# Reshaping a nanobody against a Coatesbacteria sorting-domain protein

The target was the secretion system C-terminal sorting domain-containing protein from Candidatus Coatesbacteria bacterium RBG_13_66_14.

Target sequence: MNFPGPRGKLALSVYPSPASGSFTVDYTLPVDGRISISLYDLSGRRVATLLDEETAAGRHELTYDASPLLPGVYLVHFDTDAGSLTRRVVVAR

Starting nanobody, numbered sequentially like the target: QVQLQESGGGLVQAGGSLKLSCTASGLTFSEYGFGWFRQIARKKREFVASIGRSGSNTNYLDSVKGRFIISRDDAKNTLYLQMNSLKPEDTAVYYCAAGDEDFLLYLEIAYSYWGQGTQVTVSS

Backbone model:
């Protein structure tokens, strides 16, 4: 494809919160590029890498199985060449 | 496009004061928490102060508590850091940052947008 322009603004949503088993990461990338999505705990330690790959511009989603995580508050961090966004998610039971 | 621009840095004698400003554009200021970080030469960038949405939940690095005051003026889209009783060890490049979550603002990963930095030099 030879249409390299953005496919929307950089965006990140995480739901449901609280999540009791899994949560969805809904993300929008304005321009093709390599991205990462990671999960951090309250101490700032990365507890998971959800995605790290070349991604086409546009809207995407992934579902992450949070059942191995201890209940608590986490940050989902979406990192791209166009910038980064962070959203909290509460993992319950 | 979001832009953060720091100003107000400079050279000051030990014991003196400076007030830093950070003007934000391209965002809805009231929806963001903000922080100040500093980079001392040859060291990791460190947290200095943060302020939550609506001016709630201020936090400070222990060594600046009582000397530095973070504040925000949402009508002017401007974040401030009043720095009093300055010491030579406060010499650093100071950065403002905006986080779209009002949570864990002492961590760099909480912030989506960063300014270019302003130099503060405190002479003895």
């Amino acid at each position: 494809m030879n249409f390299p322009g953005p496919r929307g603004k950089l965006a990140l949503s995480v739901y449901p919160s609280p999540a009791s088993g899994s949560f969805t990461v809904d993300y929008t990338l304005p321009v093709d590029g390599r991205i990462s999505i990671s999960l951090y705990d309250l101490s700032g330690r990365r507890v998971a890498t959800l995605l790290d790959e070349e991604t086409a511009a546009g809207r995407h989603e992934l579902t992450y199985d949070a059942s191995p995580l201890l209940p608590g508050v986490y940050l989902v961090h979406f990192d791209t060449d166009a910038g980064s966004l962070t959203r909290r998610v509460v993992v319950a039971r | 496009q979001v832009q953060l621009q720091e100003s107000g840095g400079g050279l000051v004698q030990a014991g003196g004061s400076l007030k830093l400003s950070c003007t934000a554009s391209g965002l809805t200021f009231s929806e963001y928490g903000f922080g100040w970080f500093r980079q001392i030469a040859r060291k990791k960038r460190e947290f200095v102060a943060s302020i939550g949405r609506s001016g709630s939940n201020t936090n400070y690095l222990d060594s600046v508590k009582g000397r530095f005051i973070i504040s925000r003026d949402d009508a002017k889209n401007t974040l401030y850091l009043q720095m009093n009783s300055l010491k030579p060890e406060d010499t650093a490049v100071y950065y403002c940052a905006a986080g779209d979550e009002d949570f864990l603002l002492y961590l760099e990963i909480a912030y989506s947008y960063w300014g270019q930095g302003t130099q503060v030099t405190v002479s003895s």

Every structure and binding outcome described here was computed, not measured.

## 1. Ala110→Met

The Ala110→Met substitution boosted predicted affinity. In the binder's CDR3 loop, alanine had only grazed target Thr86, whereas methionine lay against both Thr86 and Leu75, probably covering more nonpolar surface. Binder Glu101 also formed a salt bridge with target Arg87, and binder Ile109 reached target His77. This candidate became the reference, the best design so far.

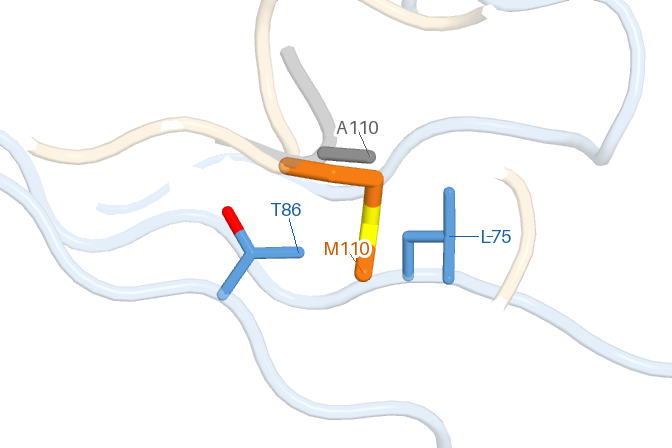
Ala110→Met beside Leu75 and Thr86, with the old side chain gray, the new one orange and target residues blue. Each close-up shows one of several predicted models, with close polar atoms joined by dashes; some don't hold up in repeat predictions, and the text doesn't count them.

## 2. Gly33→Ala + Asn57→Ser

With Gly33→Ala + Asn57→Ser, the binder was predicted to grip better. Neither position, in CDR1 and CDR2 respectively, touched the target consistently before or after, and binder Phe103 lost contact with target Val73. The contacts did not explain the gain, and neither substitution could be credited alone. Both joined the reference.

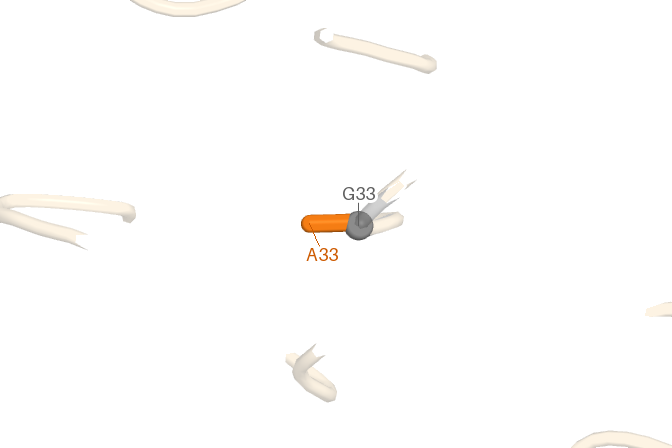
Gly33→Ala, with no target residue close enough to draw.

## 3. Ile109→Tyr

Ile109→Tyr sharply weakened predicted affinity. This CDR3 isoleucine had nestled against target Tyr40, Leu75 and His77 while its backbone hydrogen-bonded to Thr86. With tyrosine, the complex could not be modelled reliably, perhaps because the ring fitted poorly in that space. Isoleucine stayed.

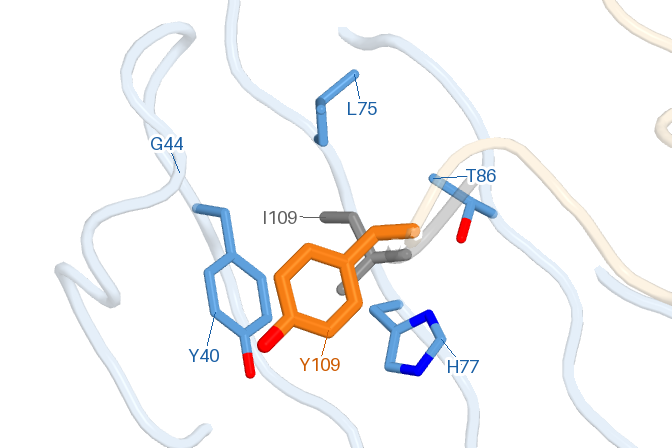
Ile109→Tyr among target Tyr40, Gly44, Leu75, His77 and Thr86.

## 4. Glu101→Asn + Ser112→Arg

The Glu101→Asn + Ser112→Arg candidate's predicted affinity was far below the reference's. In CDR3, Glu101 had paired with target Arg87, and Ser112 had hydrogen-bonded to the backbone of target Ser84. No dependable binding arrangement emerged afterward. Lost negative charge, added bulk or added positive charge could each have contributed, and both substitutions were dropped.

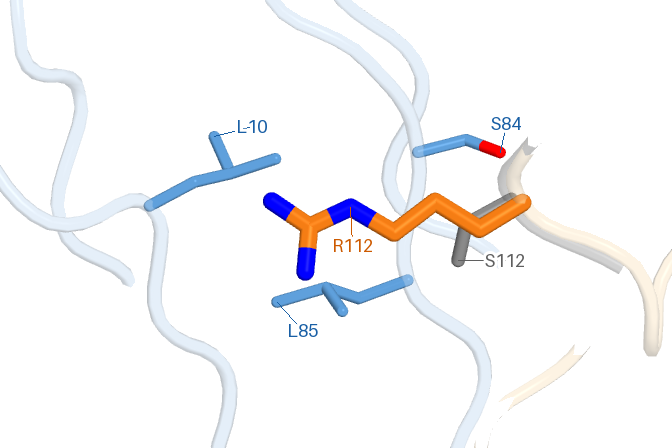
Ser112→Arg near target Leu10, Ser84 and Leu85.

## 5. Met110→Leu

The Met110→Leu substitution compromised predicted affinity. Leucine only brushed target Leu75 and Thr86, where methionine had rested firmly. Taken with the original alanine, this suggested that the site needed methionine's long, flexible reach as well as its hydrophobicity. Methionine remained.

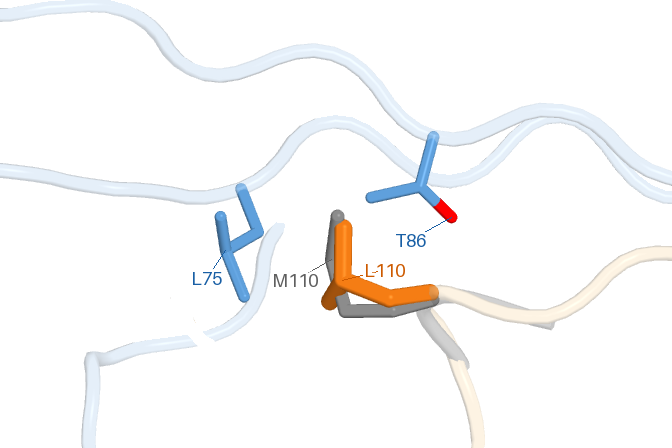
Met110→Leu beside target Leu75 and Thr86.

## 6. Tyr111→Asn

With Tyr111→Asn, the modelled grip was far worse, and the binder's placement became uncertain. The CDR3 tyrosine had merely skimmed target Ser84, too little to explain such a loss. Its ring may have supported the loop's own shape, so low contact did not make it expendable. Tyrosine was retained.

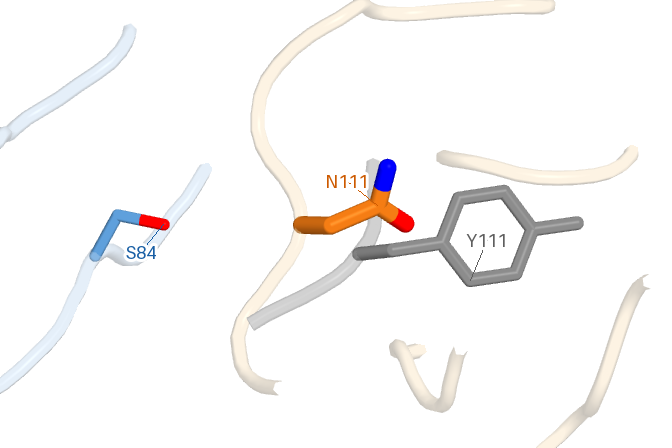
Tyr111→Asn near target Ser84, with the variant laid onto the earlier design's pose.

## 7. Phe103→Leu

Phe103→Leu weakened predicted affinity. In the reference, this CDR3 ring lay against target Leu75 and Arg88, but leucine kept only Arg88. A broad aromatic face, which can also attract arginine's positive charge, probably suited this surface better. The substitution was discarded.

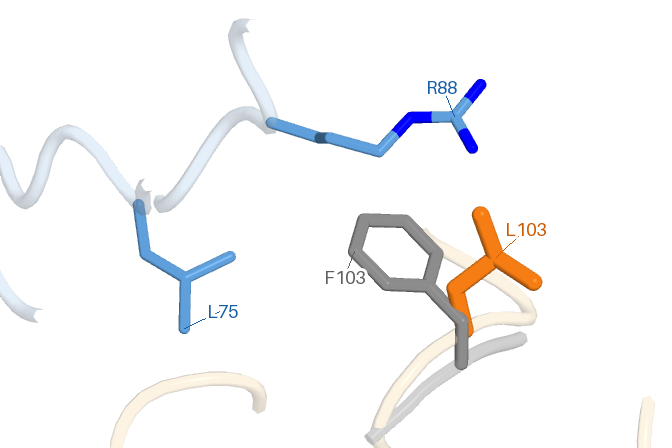
Phe103→Leu beside target Leu75 and Arg88.

## 8. Phe103→Arg

Predicted affinity for the Phe103→Arg candidate was lower than the reference's. Like leucine, arginine kept target Arg88 and lost Leu75, again pointing to the ring's value. It also put positive charge beside Arg88, a likely source of repulsion, and binder Leu107 lost target Gly44. Phenylalanine stayed.

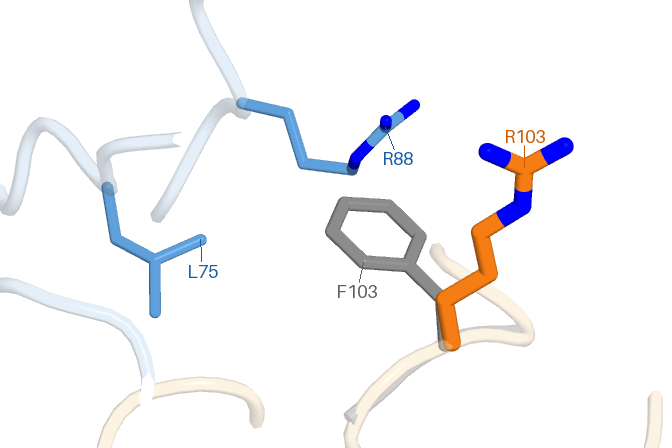
Phe103→Arg beside target Leu75 and Arg88.

## 9. Ile109→Gln

The Ile109→Gln substitution severely compromised predicted affinity, leaving no trustworthy model of the complex. Glutamine offered a polar amide where isoleucine had met target Tyr40, Leu75 and His77. Together with the tyrosine result, this suggested a preference for a compact, nonpolar side chain. The reference was unchanged.

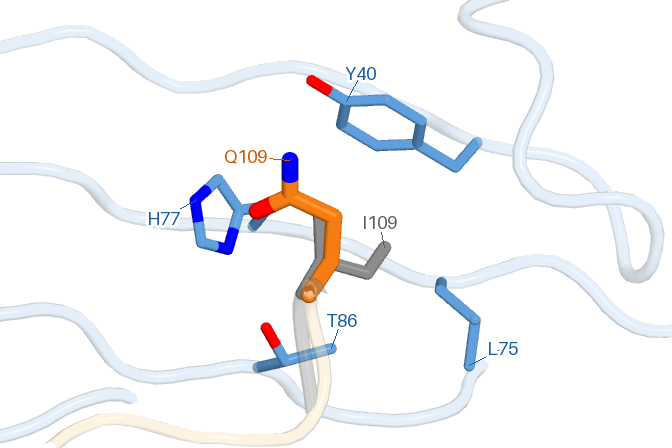
Ile109→Gln among target Tyr40, Leu75, His77 and Thr86, with the variant laid onto the earlier design's pose.

## 10. Leu107→Ala

With Leu107→Ala, the binder was expected to grip worse. The CDR3 leucine had leaned on Gly44 in a target loop, while alanine made no lasting contact. Binder Phe103 gained target Leu42 and Val73, but binder Leu104 and Ile109 both lost Leu75, suggesting that leucine helped seat its neighbours. It was kept.

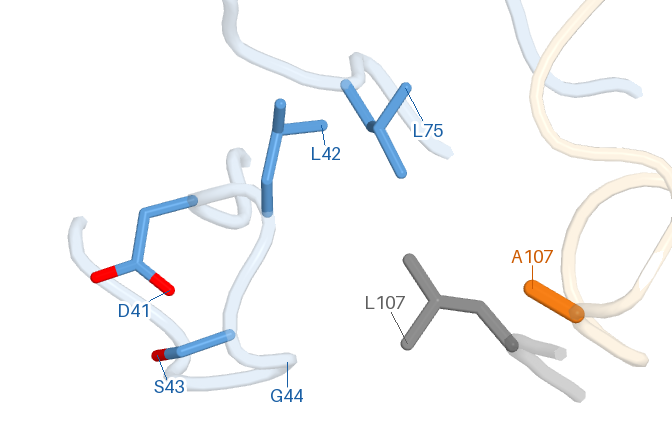
Leu107→Ala beside target residues Asp41 to Gly44 and Leu75.

## 11. Leu107→Trp

Leu107→Trp weakened predicted affinity. Tryptophan kept target Gly44 and added Leu42, Ser43 and Leu75, so the contacts alone did not explain the decline. Since both a smaller and a larger residue fared worse, leucine's intermediate size seemed the best fit, and it remained.

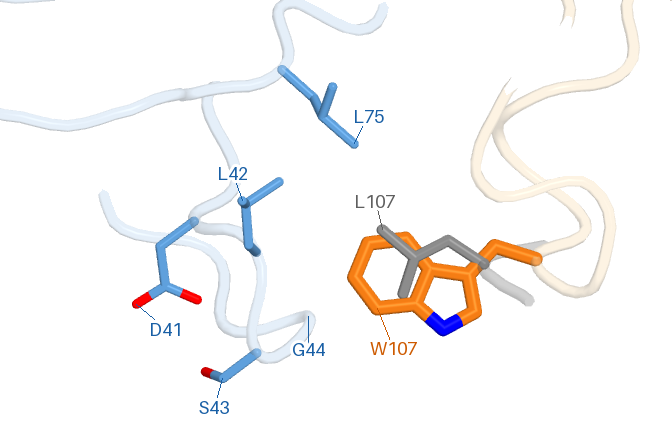
Leu107→Trp beside target residues Asp41 to Gly44 and Leu75.

## 12. Leu104→Tyr

The Leu104→Tyr candidate's predicted affinity was far higher than the reference's. This CDR3 leucine had contacted only target Leu75, whereas tyrosine spread across Leu42, Val73 and Leu75. The wider ring probably covered this hydrophobic patch more fully. Binder Leu107 also shifted from target Gly44 to Leu42. This candidate became the reference.

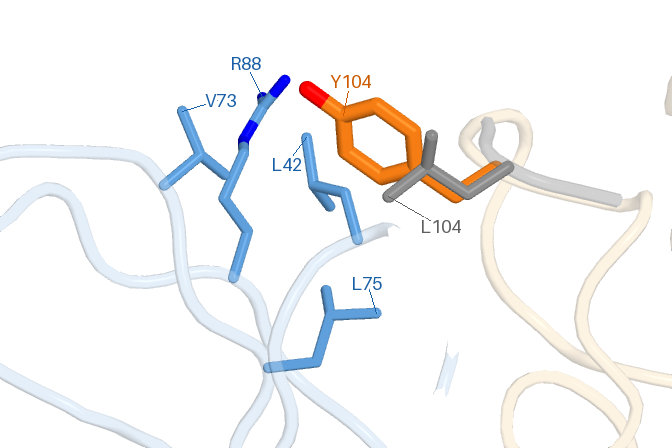
Leu104→Tyr among target Leu42, Val73, Leu75 and Arg88.

## 13. Ser112→Asp

The Ser112→Asp substitution badly compromised predicted affinity. Serine's hydrogen bond to the backbone of target Ser84 disappeared, and aspartate made only glancing contact with Ser84 and Leu85. Unlike serine's hydroxyl, a carboxylate cannot donate a hydrogen bond. The site apparently favored a small, neutral donor, consistent with the earlier candidate carrying Arg112. Serine stayed.

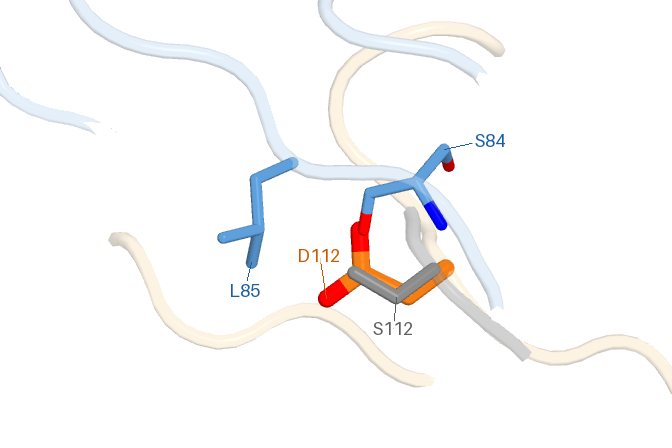
Ser112→Asp beside target Ser84 and Leu85.

## 14. Tyr106→Met + Ile109→Trp

With Tyr106→Met + Ile109→Trp, the predicted grip was much worse, and no convincing complex emerged. Methionine lacked the hydroxyl of CDR3 Tyr106, which had hydrogen-bonded to the backbone of target Leu42. Tryptophan brought considerable bulk where isoleucine had fitted against target Tyr40, Leu75 and His77. Either could have been responsible, and neither was kept.

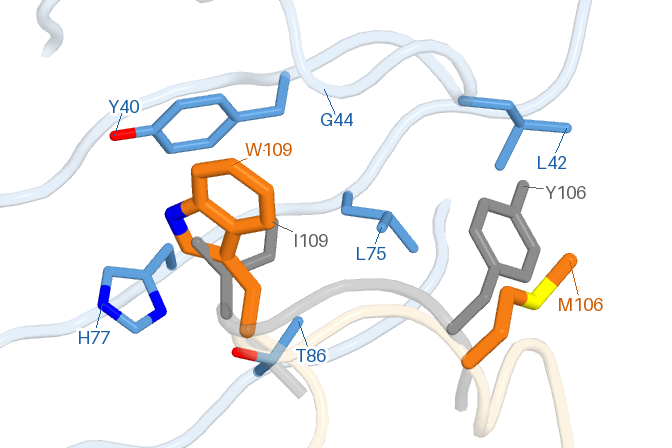
Tyr106→Met + Ile109→Trp near target Tyr40, Leu42, Leu75, His77 and Thr86.

## 15. Tyr104→Phe

Tyr104→Phe left predicted affinity about as it was. Phenylalanine covered the same target residues, Leu42, Val73 and Leu75. This suggested that the earlier gain came from the ring, with little owed to the hydroxyl. The reference kept tyrosine.

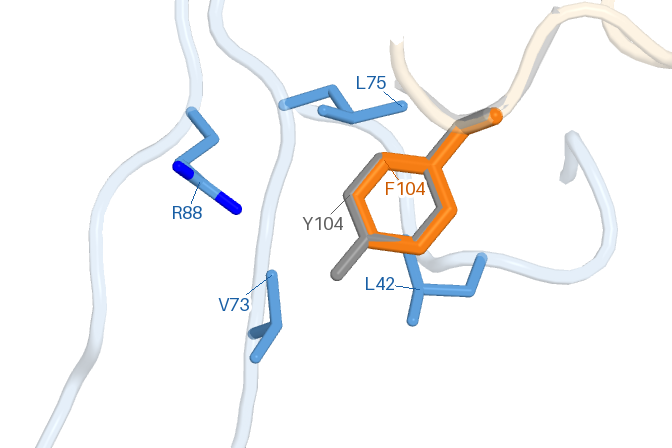
Tyr104→Phe among target Leu42, Val73, Leu75 and Arg88.

## 16. Ile109→Met + Tyr111→Phe

The Ile109→Met + Tyr111→Phe candidate's predicted affinity fell below the reference's. Methionine preserved isoleucine's side-chain contacts and added target Thr86. Its backbone still bonded to Thr86 but lost the hydrogen bond that the reference made to target His77. Phe111 grazed target Ser84 as tyrosine had, while binder Leu107 lost target Leu42. The two substitutions' effects could not be separated, and both were dropped.

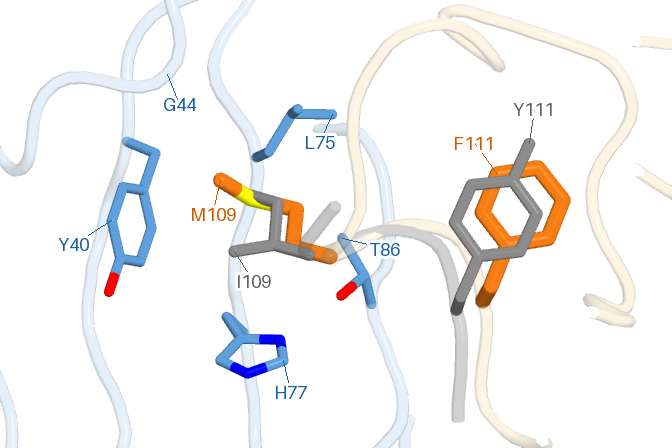
Ile109→Met + Tyr111→Phe near target Tyr40, Leu75, His77 and Thr86.

## 17. Asp100→Ile

The Asp100→Ile substitution greatly compromised predicted affinity. The CDR3 aspartate had formed a salt bridge with target Arg87, whereas isoleucine rested against target Leu85. The new hydrophobic contact apparently could not make up for the lost charge pairing. Aspartate stayed.

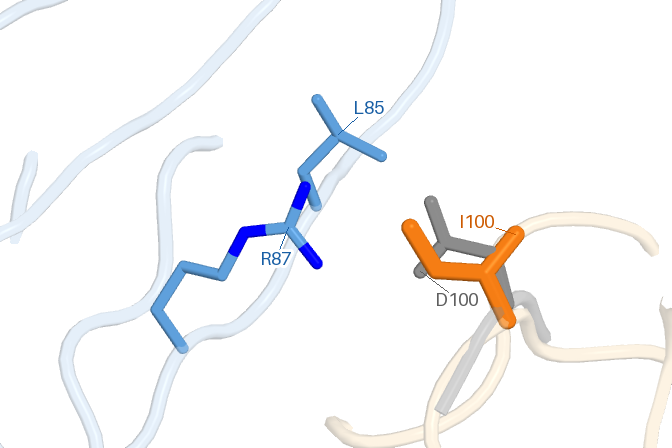
Asp100→Ile beside target Leu85 and Arg87.

## The final design and the target's preferences

The best design overall was candidate 12, carrying Gly33→Ala + Asn57→Ser + Leu104→Tyr + Ala110→Met. It was predicted to bind far better than the starting nanobody, through a confidently modelled interface.

Final sequence: QVQLQESGGGLVQAGGSLKLSCTASGLTFSEYAFGWFRQIARKKREFVASIGRSGSSTNYLDSVKGRFIISRDDAKNTLYLQMNSLKPEDTAVYYCAAGDEDFYLYLEIMYSYWGQGTQVTVSS

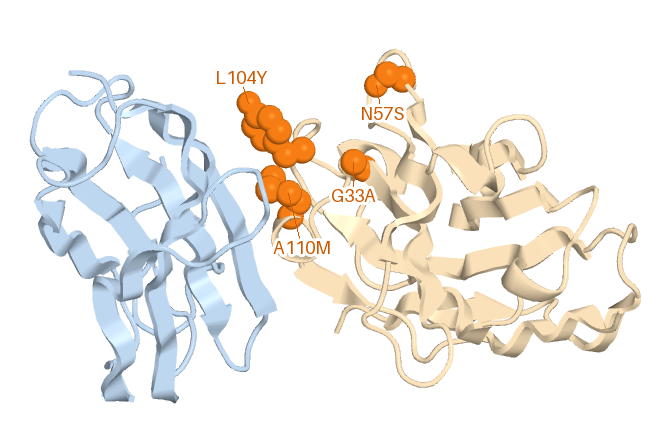
The final complex, with the target pale blue, the binder pale orange and side chains that differ from the start as orange spheres.

CDR3 carried the interface, with hydrophobic contacts centred on target Leu75. The predictions favored an aromatic ring at binder position 104 over target Leu42, Val73 and Leu75, and a long methionine at 110 against Leu75 and Thr86. They preferred Phe103 beside target Arg88 and a medium-sized Leu107 at the Leu42 loop. Binder Ile109 suited target Tyr40, Leu75 and His77, with its backbone bonded to His77 and Thr86.

Around this core, the predictions favored Asp100 facing target Arg87, Ser112 bonding to the backbone of target Ser84, and Tyr111, possibly as loop support. Binder Glu101, also paired with Arg87, and Tyr106, bonded to the Leu42 backbone, seemed worth keeping, though neither was changed alone.

The changes to avoid, by these predictions, were bulky or polar residues at binder position 109, loss of the ring at 103 or 111, shorter side chains at 110, much smaller or larger ones at 107, charge at 112 and loss of the acid at 100.